Q: The target is a bacterial cyclase with this sequence: MTTTLKIDIQVRDYDLWRHAFSQDQAGRAAHGMRRYRIFRPVDDDKRVLLDADFDESASAQGFLDVLRSKVWPDPEKAPAKIGQPTAVVARLVETHEY

The starting design is a 78-residue minibinder: SYSHESEEEARRKFEEEGESKKEKLARYQLEDVAAFRRQNGGKESREEFRAAVKKLAGRYQRIYASFLKMLRRKYLGQ

In silico complex, binder last:
């Protein structure tokens, strides 16, 4: 069963955010992340949408807990962040391809 | 896709991206100084302000160094 952590974050600069993301300070693989997808809204270059897939909701929640406690509060680890990101852990329940 | 660039063109892109990033980080550093003053309501001592400015400068120096390392690898094969 796929569980997706969905994050919506405002950023002062995409490249600064992407560089901070590349540092992997929360440990993506160590928390069981299987894949991620990064989206940039077509009309808002200061916002990032991240979908990250896990096998279990506990793993997704554990990774989110590290982001909230160790990464997002630290401006050295998260220098691009504006305000508080929103996040939800969701089960994948349906997919379809035309 | 991977593209071939002349050694001279790669060096030019490295310098251009490096300078552009340096300018952006300088602006963000100033924004963070302003945010520090706003968070404290202007009540910080002169010494506290100097310490915050020094801490922010060190932070942005480390961020810039990390970007340069990545840019050297990307454009100069280092």
């Amino acid at each position: 069963m796929t569980t997706t952590l969905k994050i919506d974050i405002q950023v002062r600069d995409y490249d600064l955010w992407r560089h901070a993301f590349s540092q992997d300070q929360a440990g993506r693989a160590a928390h069981g992340m299987r894949r991620y997808r990064i989206f940039r809204p077509v009309d808002d270059d200061k916002r990032v949408l991240l979908d990250a897939d896990f096998d279990e909701s506990a793993s997704a929640q554990g990774f989110l807990d590290v982001l909230r406690s160790k990464v997002w509060p630290d401006p050295e680890k998260a220098p691009a962040k504006i305000g508080q990101p929103t996040a939800v852990v969701a089960r994948l329940v349906e997919t379809h391809e035309y | 896709s991977y593209s071939h660039e002349s050694e001279e063109e790669a060096r030019r892109k490295f310098e251009e991206e490096g300078e552009s990033k340096k300018e952006k980080l300088a602006r963000y550093q100033l924004e963070d100084v302003a945010a520090f003053r706003r968070q404290n309501g202007g009540k910080e001592s002169r010494e506290e302000f100097r310490a915050a400015v020094k801490k922010l400068a060190g932070r942005y120096q480390r961020i810039y160094a990390s970007f340069l390392k990545m840019l050297r690898r990307k454009y100069l094969g280092q």

How does it sit on the target?

A: All structures and outcomes here are computed predictions, untested by experiment. The binder uses two helices. On helix 1, Lys21 and Lys24 form salt bridges with target Asp13, Glu31 and Asp32 pair with target Arg12, and Leu25 and Tyr28 lie against target Leu16. On helix 2, Tyr60 hydrogen-bonds to target Arg12 and Ser66 to target His19, while Arg59, Arg62 and Ile63 meet the target's loop residues Pro75, Glu76 and Pro79.

Q: Taking this as the template, what does F67Y do?

A: Binder Phe67 only grazes target His19. The mutation brings a predicted gain and is kept. Tyr67 rests against that histidine and hydrogen-bonds to it through its own backbone, so the more polar ring may settle better at this edge of the interface.

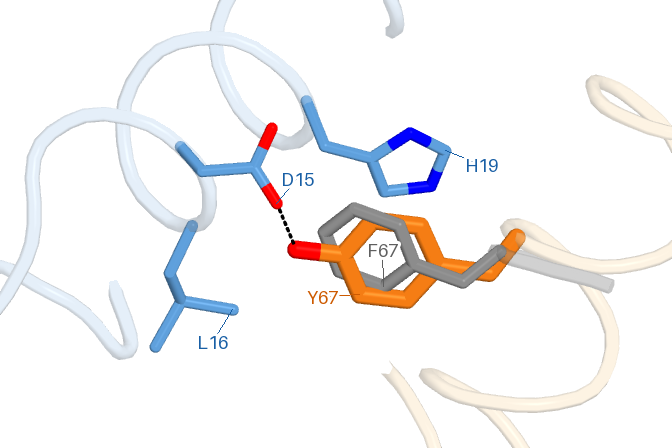
F67Y is shown with target Asp15, Leu16 and His19, the old side chain in gray, the new one in orange and target residues in blue. Throughout, dashed lines are the polar contacts of just the one model drawn; some don't hold up in repeat predictions, and the text doesn't count them.

Q: What about R59M?

A: Binder Arg59 lies against target Pro75 and Glu76. Predicted affinity is higher with methionine, which joins the template. Met59 touches the same partners, suggesting that this site calls for nonpolar packing more than for a positive charge.

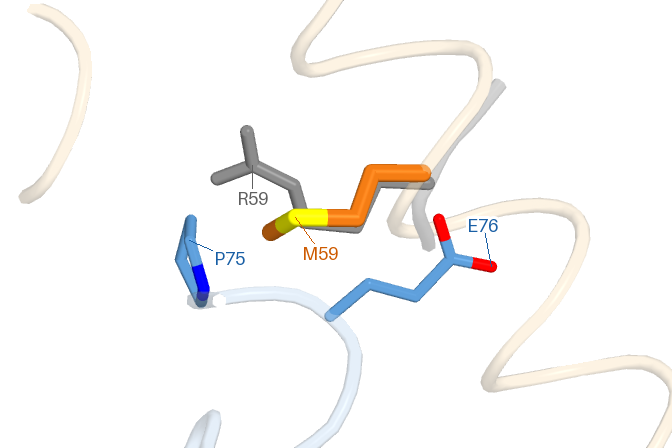
R59M is shown beside target Pro75 and Glu76.

Q: How does S66E fare?

A: Binder Ser66 hydrogen-bonds to target His19. This step gives a large predicted loss, so serine stays. Glu66 finds no stable partner, the binder shifts, and its Lys24 loses the salt bridge to target Asp13. A longer, charged side chain probably cannot fit where the small hydroxyl does.

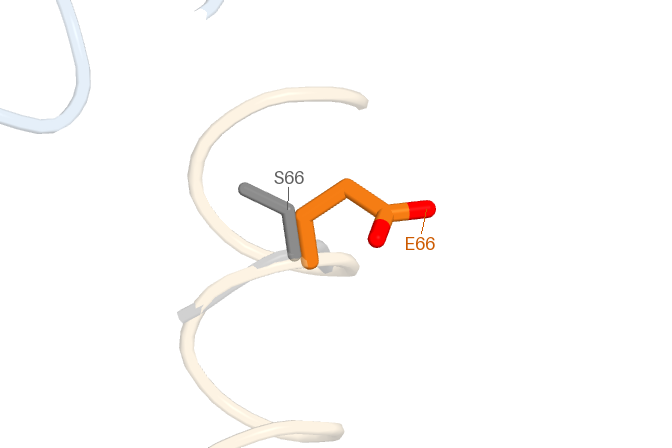
S66E is shown with the old binder overlaid on the new pose.

Q: And Y28F, on helix 1?

A: Binder Tyr28 lies across target Arg12, Asp13 and Leu16, hydrogen-bonding to Asp13 and, through its own backbone, to Arg12. Predicted affinity is lower, and the template is unchanged. Phe28 keeps the packing but neither bond, and binder Tyr67 loses a hydrogen bond to target Asp15. In this template, the hydroxyl seems to support the surrounding polar contacts.

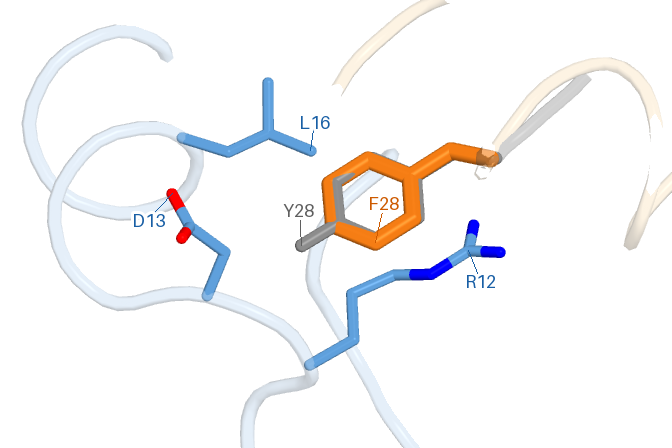
Y28F is shown against target Arg12, Asp13 and Leu16.

Q: What happens with R62H?

A: Binder Arg62 leans on target Glu76 and forms a salt bridge with it. The predicted loss is large, so arginine remains. His62 merely brushes target His19, and binder Met59 slips off target Pro75. Histidine, shorter and mostly neutral, is likely a poor substitute in that ion pair.

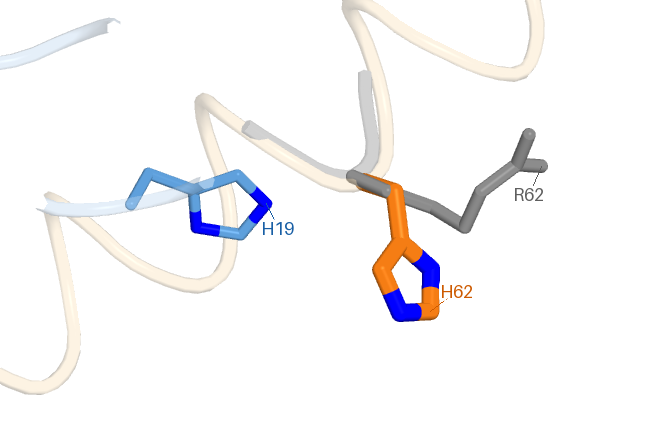
R62H is shown near target His19, with the old binder overlaid on the new pose.

Q: What does I63V do?

A: Binder Ile63 sits against target Pro79. Valine lowers predicted affinity and is not kept. It still reaches the proline, but binder Lys21 switches from target Asp15, its partner in the template, to Asp13, and binder Tyr67 loses its bond to Asp15. The smaller side chain may subtly alter how the helices sit.

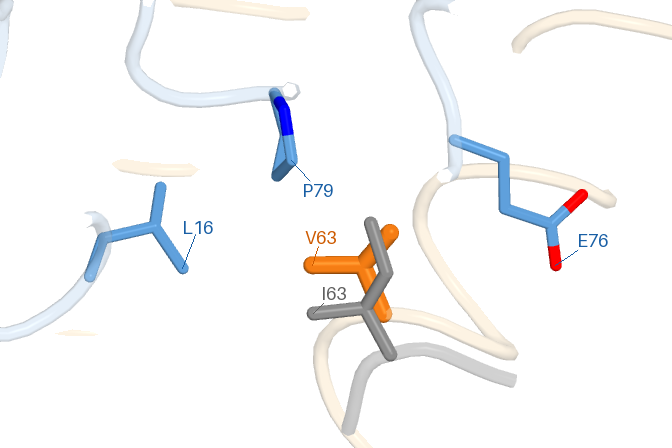
I63V is shown with target Leu16, Glu76 and Pro79.

Q: And D32A?

A: Binder Asp32 forms a salt bridge with target Arg12. Predicted affinity is far lower, and aspartate stays. The variant cannot be placed reliably on the target, plausibly because alanine removes a charge that anchors helix 1.

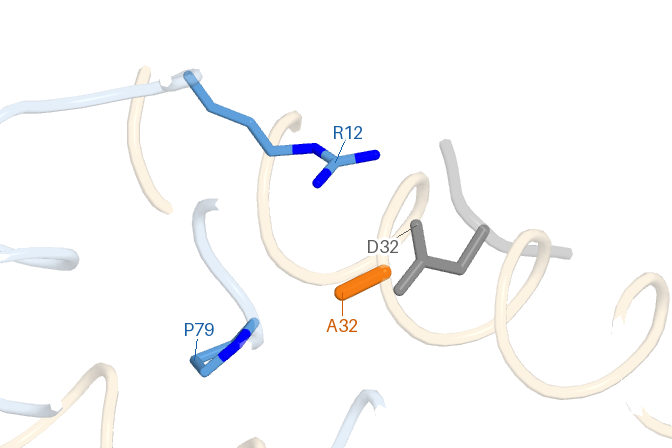
D32A is shown with target Arg12 and Pro79.

Q: How does I63L compare with the template?

A: Binder Ile63, as before, contacts target Pro79. Predicted affinity is about the same, so isoleucine is retained. Leu63 touches both Pro79 and Leu16 of the target, while binder Tyr28 loses its backbone bond to target Arg12. Together with valine, this suggests that nonpolar bulk matters more here than branching.

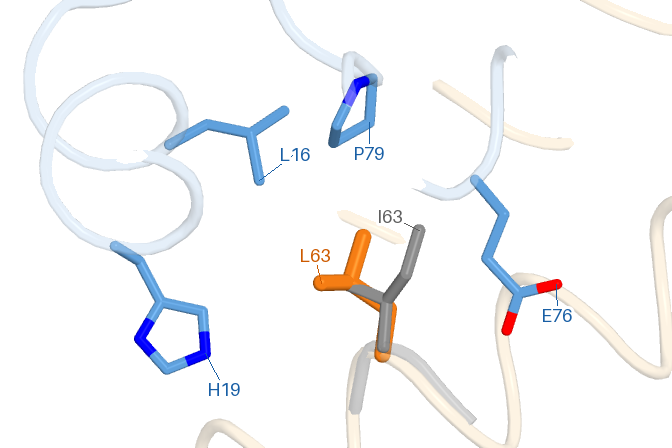
I63L is shown among target Leu16, His19, Glu76 and Pro79.

Q: What comes of M59K?

A: Binder Met59 rests on target Pro75 and Glu76. A large predicted loss follows, leaving methionine in place. Lys59 still touches Glu76 but trades packing against the proline for a hydrogen bond to its backbone, and binder Tyr28 and Tyr67 lose hydrogen bonds. Since arginine also trails methionine, partly burying a charge here may cost more than the nearby glutamate repays.

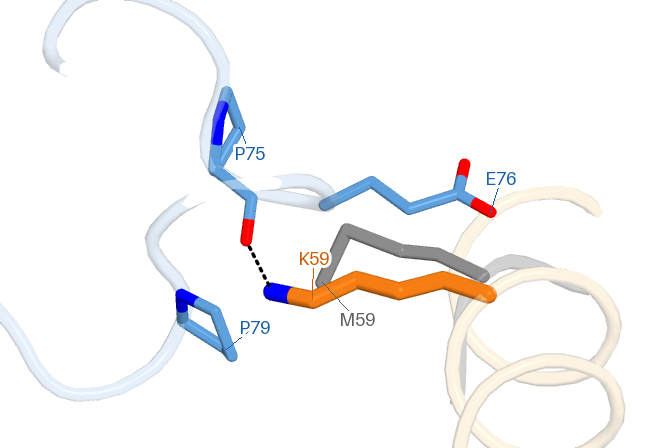
M59K is shown beside target Pro75, Glu76 and Pro79.

Q: What about D32L?

A: Binder Asp32 is paired with target Arg12. Leucine makes predicted affinity much lower and is set aside. No dependable binding arrangement emerges. With both small and large nonpolar replacements faring badly, the carboxylate is probably what counts.

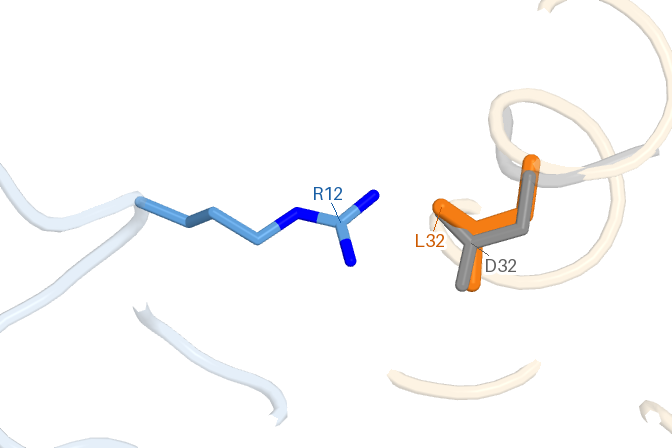
D32L is shown near target Arg12, with the variant overlaid on the template's pose.

Q: And R62I?

A: Binder Arg62 holds target Glu76 through packing and a salt bridge. This step is a large predicted loss, so the template stands. The variant's position on the target is uncertain. Like histidine, isoleucine presumably lacks the reach and charge to engage the glutamate.

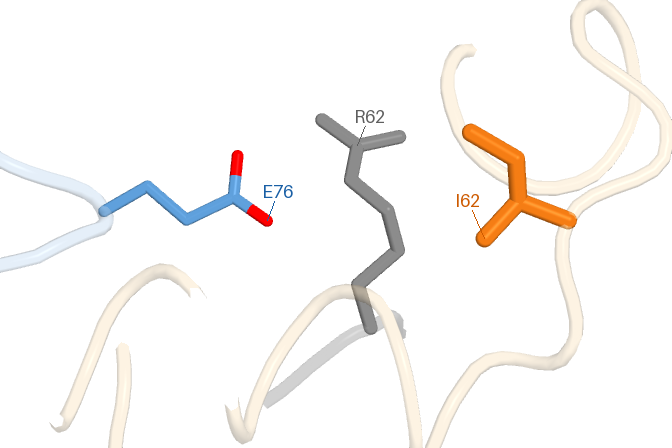
R62I is shown near target Glu76, with the variant overlaid on the template's pose.

Q: How does K21M fare?

A: In the template, binder Lys21 forms a salt bridge with target Asp15. The result is a predicted gain, and methionine is carried forward. Met21 lies against target Asp15 and Leu16. Binder Tyr28 gains a hydrogen bond to the backbone of target Arg12, and binder Ile63 reaches target Glu76, though binder Tyr67 loses its bond to Asp15. Covering the leucine may be worth more than an exposed ion pair, which competes with water.

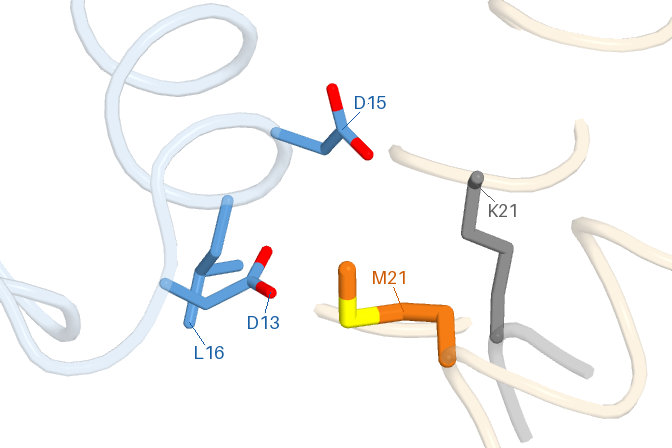
K21M is shown with target Asp13, Asp15 and Leu16.

Q: What does Y28F do in this template?

A: Binder Tyr28 now bonds to the backbone of target Arg12 while lying across Arg12, Asp13 and Leu16. Predicted affinity is essentially unchanged, and tyrosine stays. Phe28 preserves the packing and bonds to that arginine through its own backbone. Here there is no hydrogen bond to target Asp13 to lose, which may explain the difference from the earlier step.

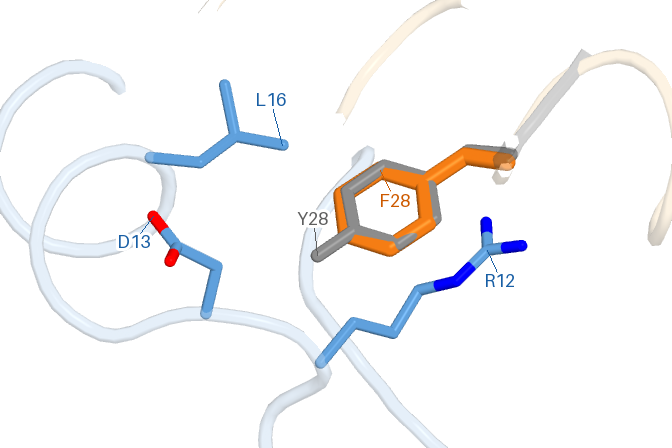
Y28F is shown beside target Arg12, Asp13 and Leu16.

Q: What about E7P?

A: Binder Glu7, early in helix 1, makes no lasting contact with the target. The predicted effect is neutral, and the mutation is not adopted. Pro7 has no steady partner either. Proline often disrupts helices, but may be tolerated so near the start of one.

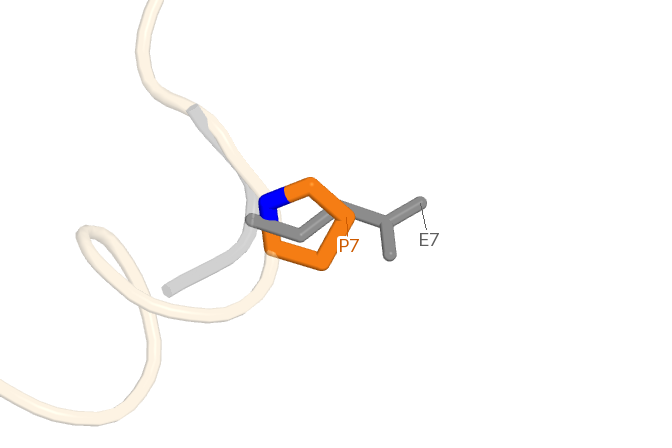
E7P is shown in close-up on the binder.

Q: And M21L?

A: Binder Met21 covers target Asp15 and Leu16. Predicted affinity is far lower with leucine, so methionine remains. Leu21 makes no steady target contact, and binder Met70 loses touch with target His19, although binder Tyr67 gains a backbone bond to it. Hydrophobicity alone seems insufficient, and methionine's long, flexible chain probably supplies the reach.

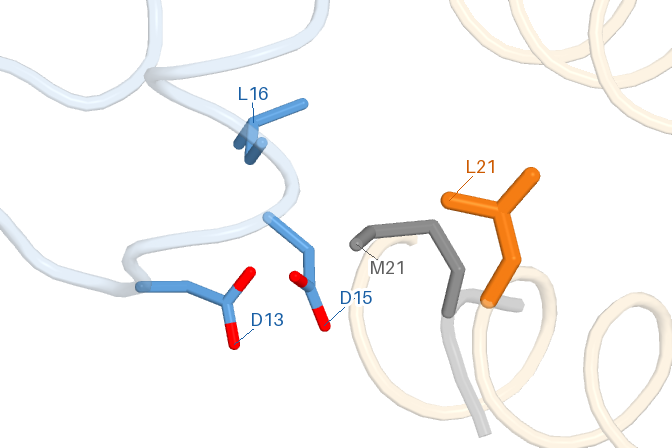
M21L is shown with target Asp13, Asp15 and Leu16.

Q: What happens with K54E?

A: Binder Lys54, on helix 2, has no stable partner on the target. There is no appreciable predicted gain or loss, and lysine is retained. Glu54 has no partner either, which likely explains why reversing the charge matters so little.

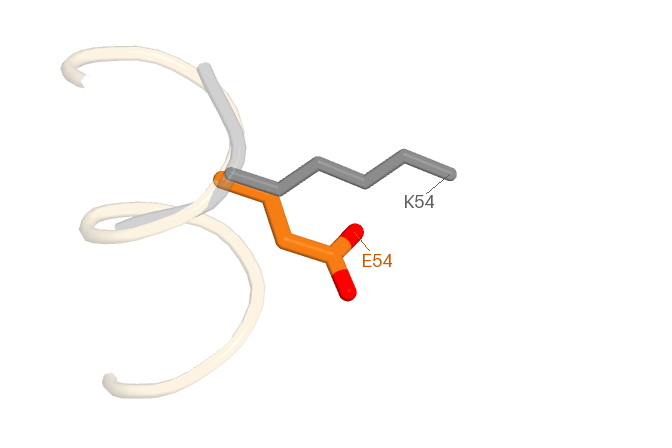
K54E is shown in close-up on the binder.

Q: Which design ranks highest overall?

A: It is K21M/R59M/F67Y, with a confidently modelled interface and far higher predicted affinity than the start: SYSHESEEEARRKFEEEGESMKEKLARYQLEDVAAFRRQNGGKESREEFRAAVKKLAGMYQRIYASYLKMLRRKYLGQ

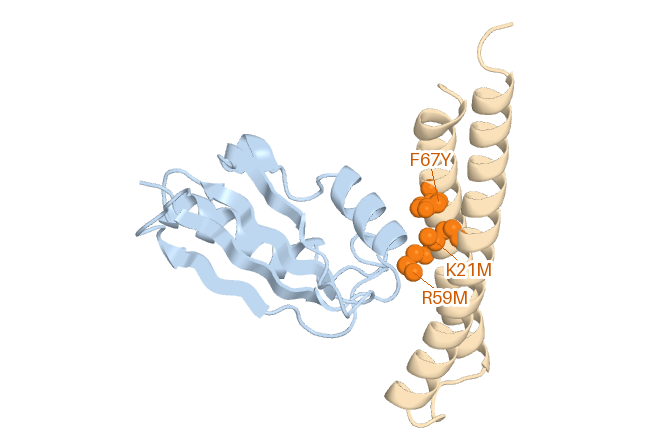
The whole complex is shown with the target in pale blue, the binder in pale orange and the K21M/R59M/F67Y side chains as orange spheres.

Q: What does this target want from a binder?

A: The predictions favor two charged anchors, binder Asp32 facing target Arg12 and binder Arg62 facing target Glu76. They also favor long, flexible, nonpolar side chains, with Met21 over target Asp15 and Leu16 and Met59 over target Pro75 and Glu76.

Binder position 63 does best with isoleucine or leucine against target Pro79, and the small Ser66 and aromatic Tyr67 suit target His19. A ring at binder position 28 spans target Arg12, Asp13 and Leu16, with tyrosine the safer choice across templates. Binder positions 7 and 54 tolerate the mutations tried.

On the binder, the predictions argue against removing either anchor's charge, placing a positive charge at 59 or glutamate at 66, shrinking 63 to valine, or substituting leucine at 21.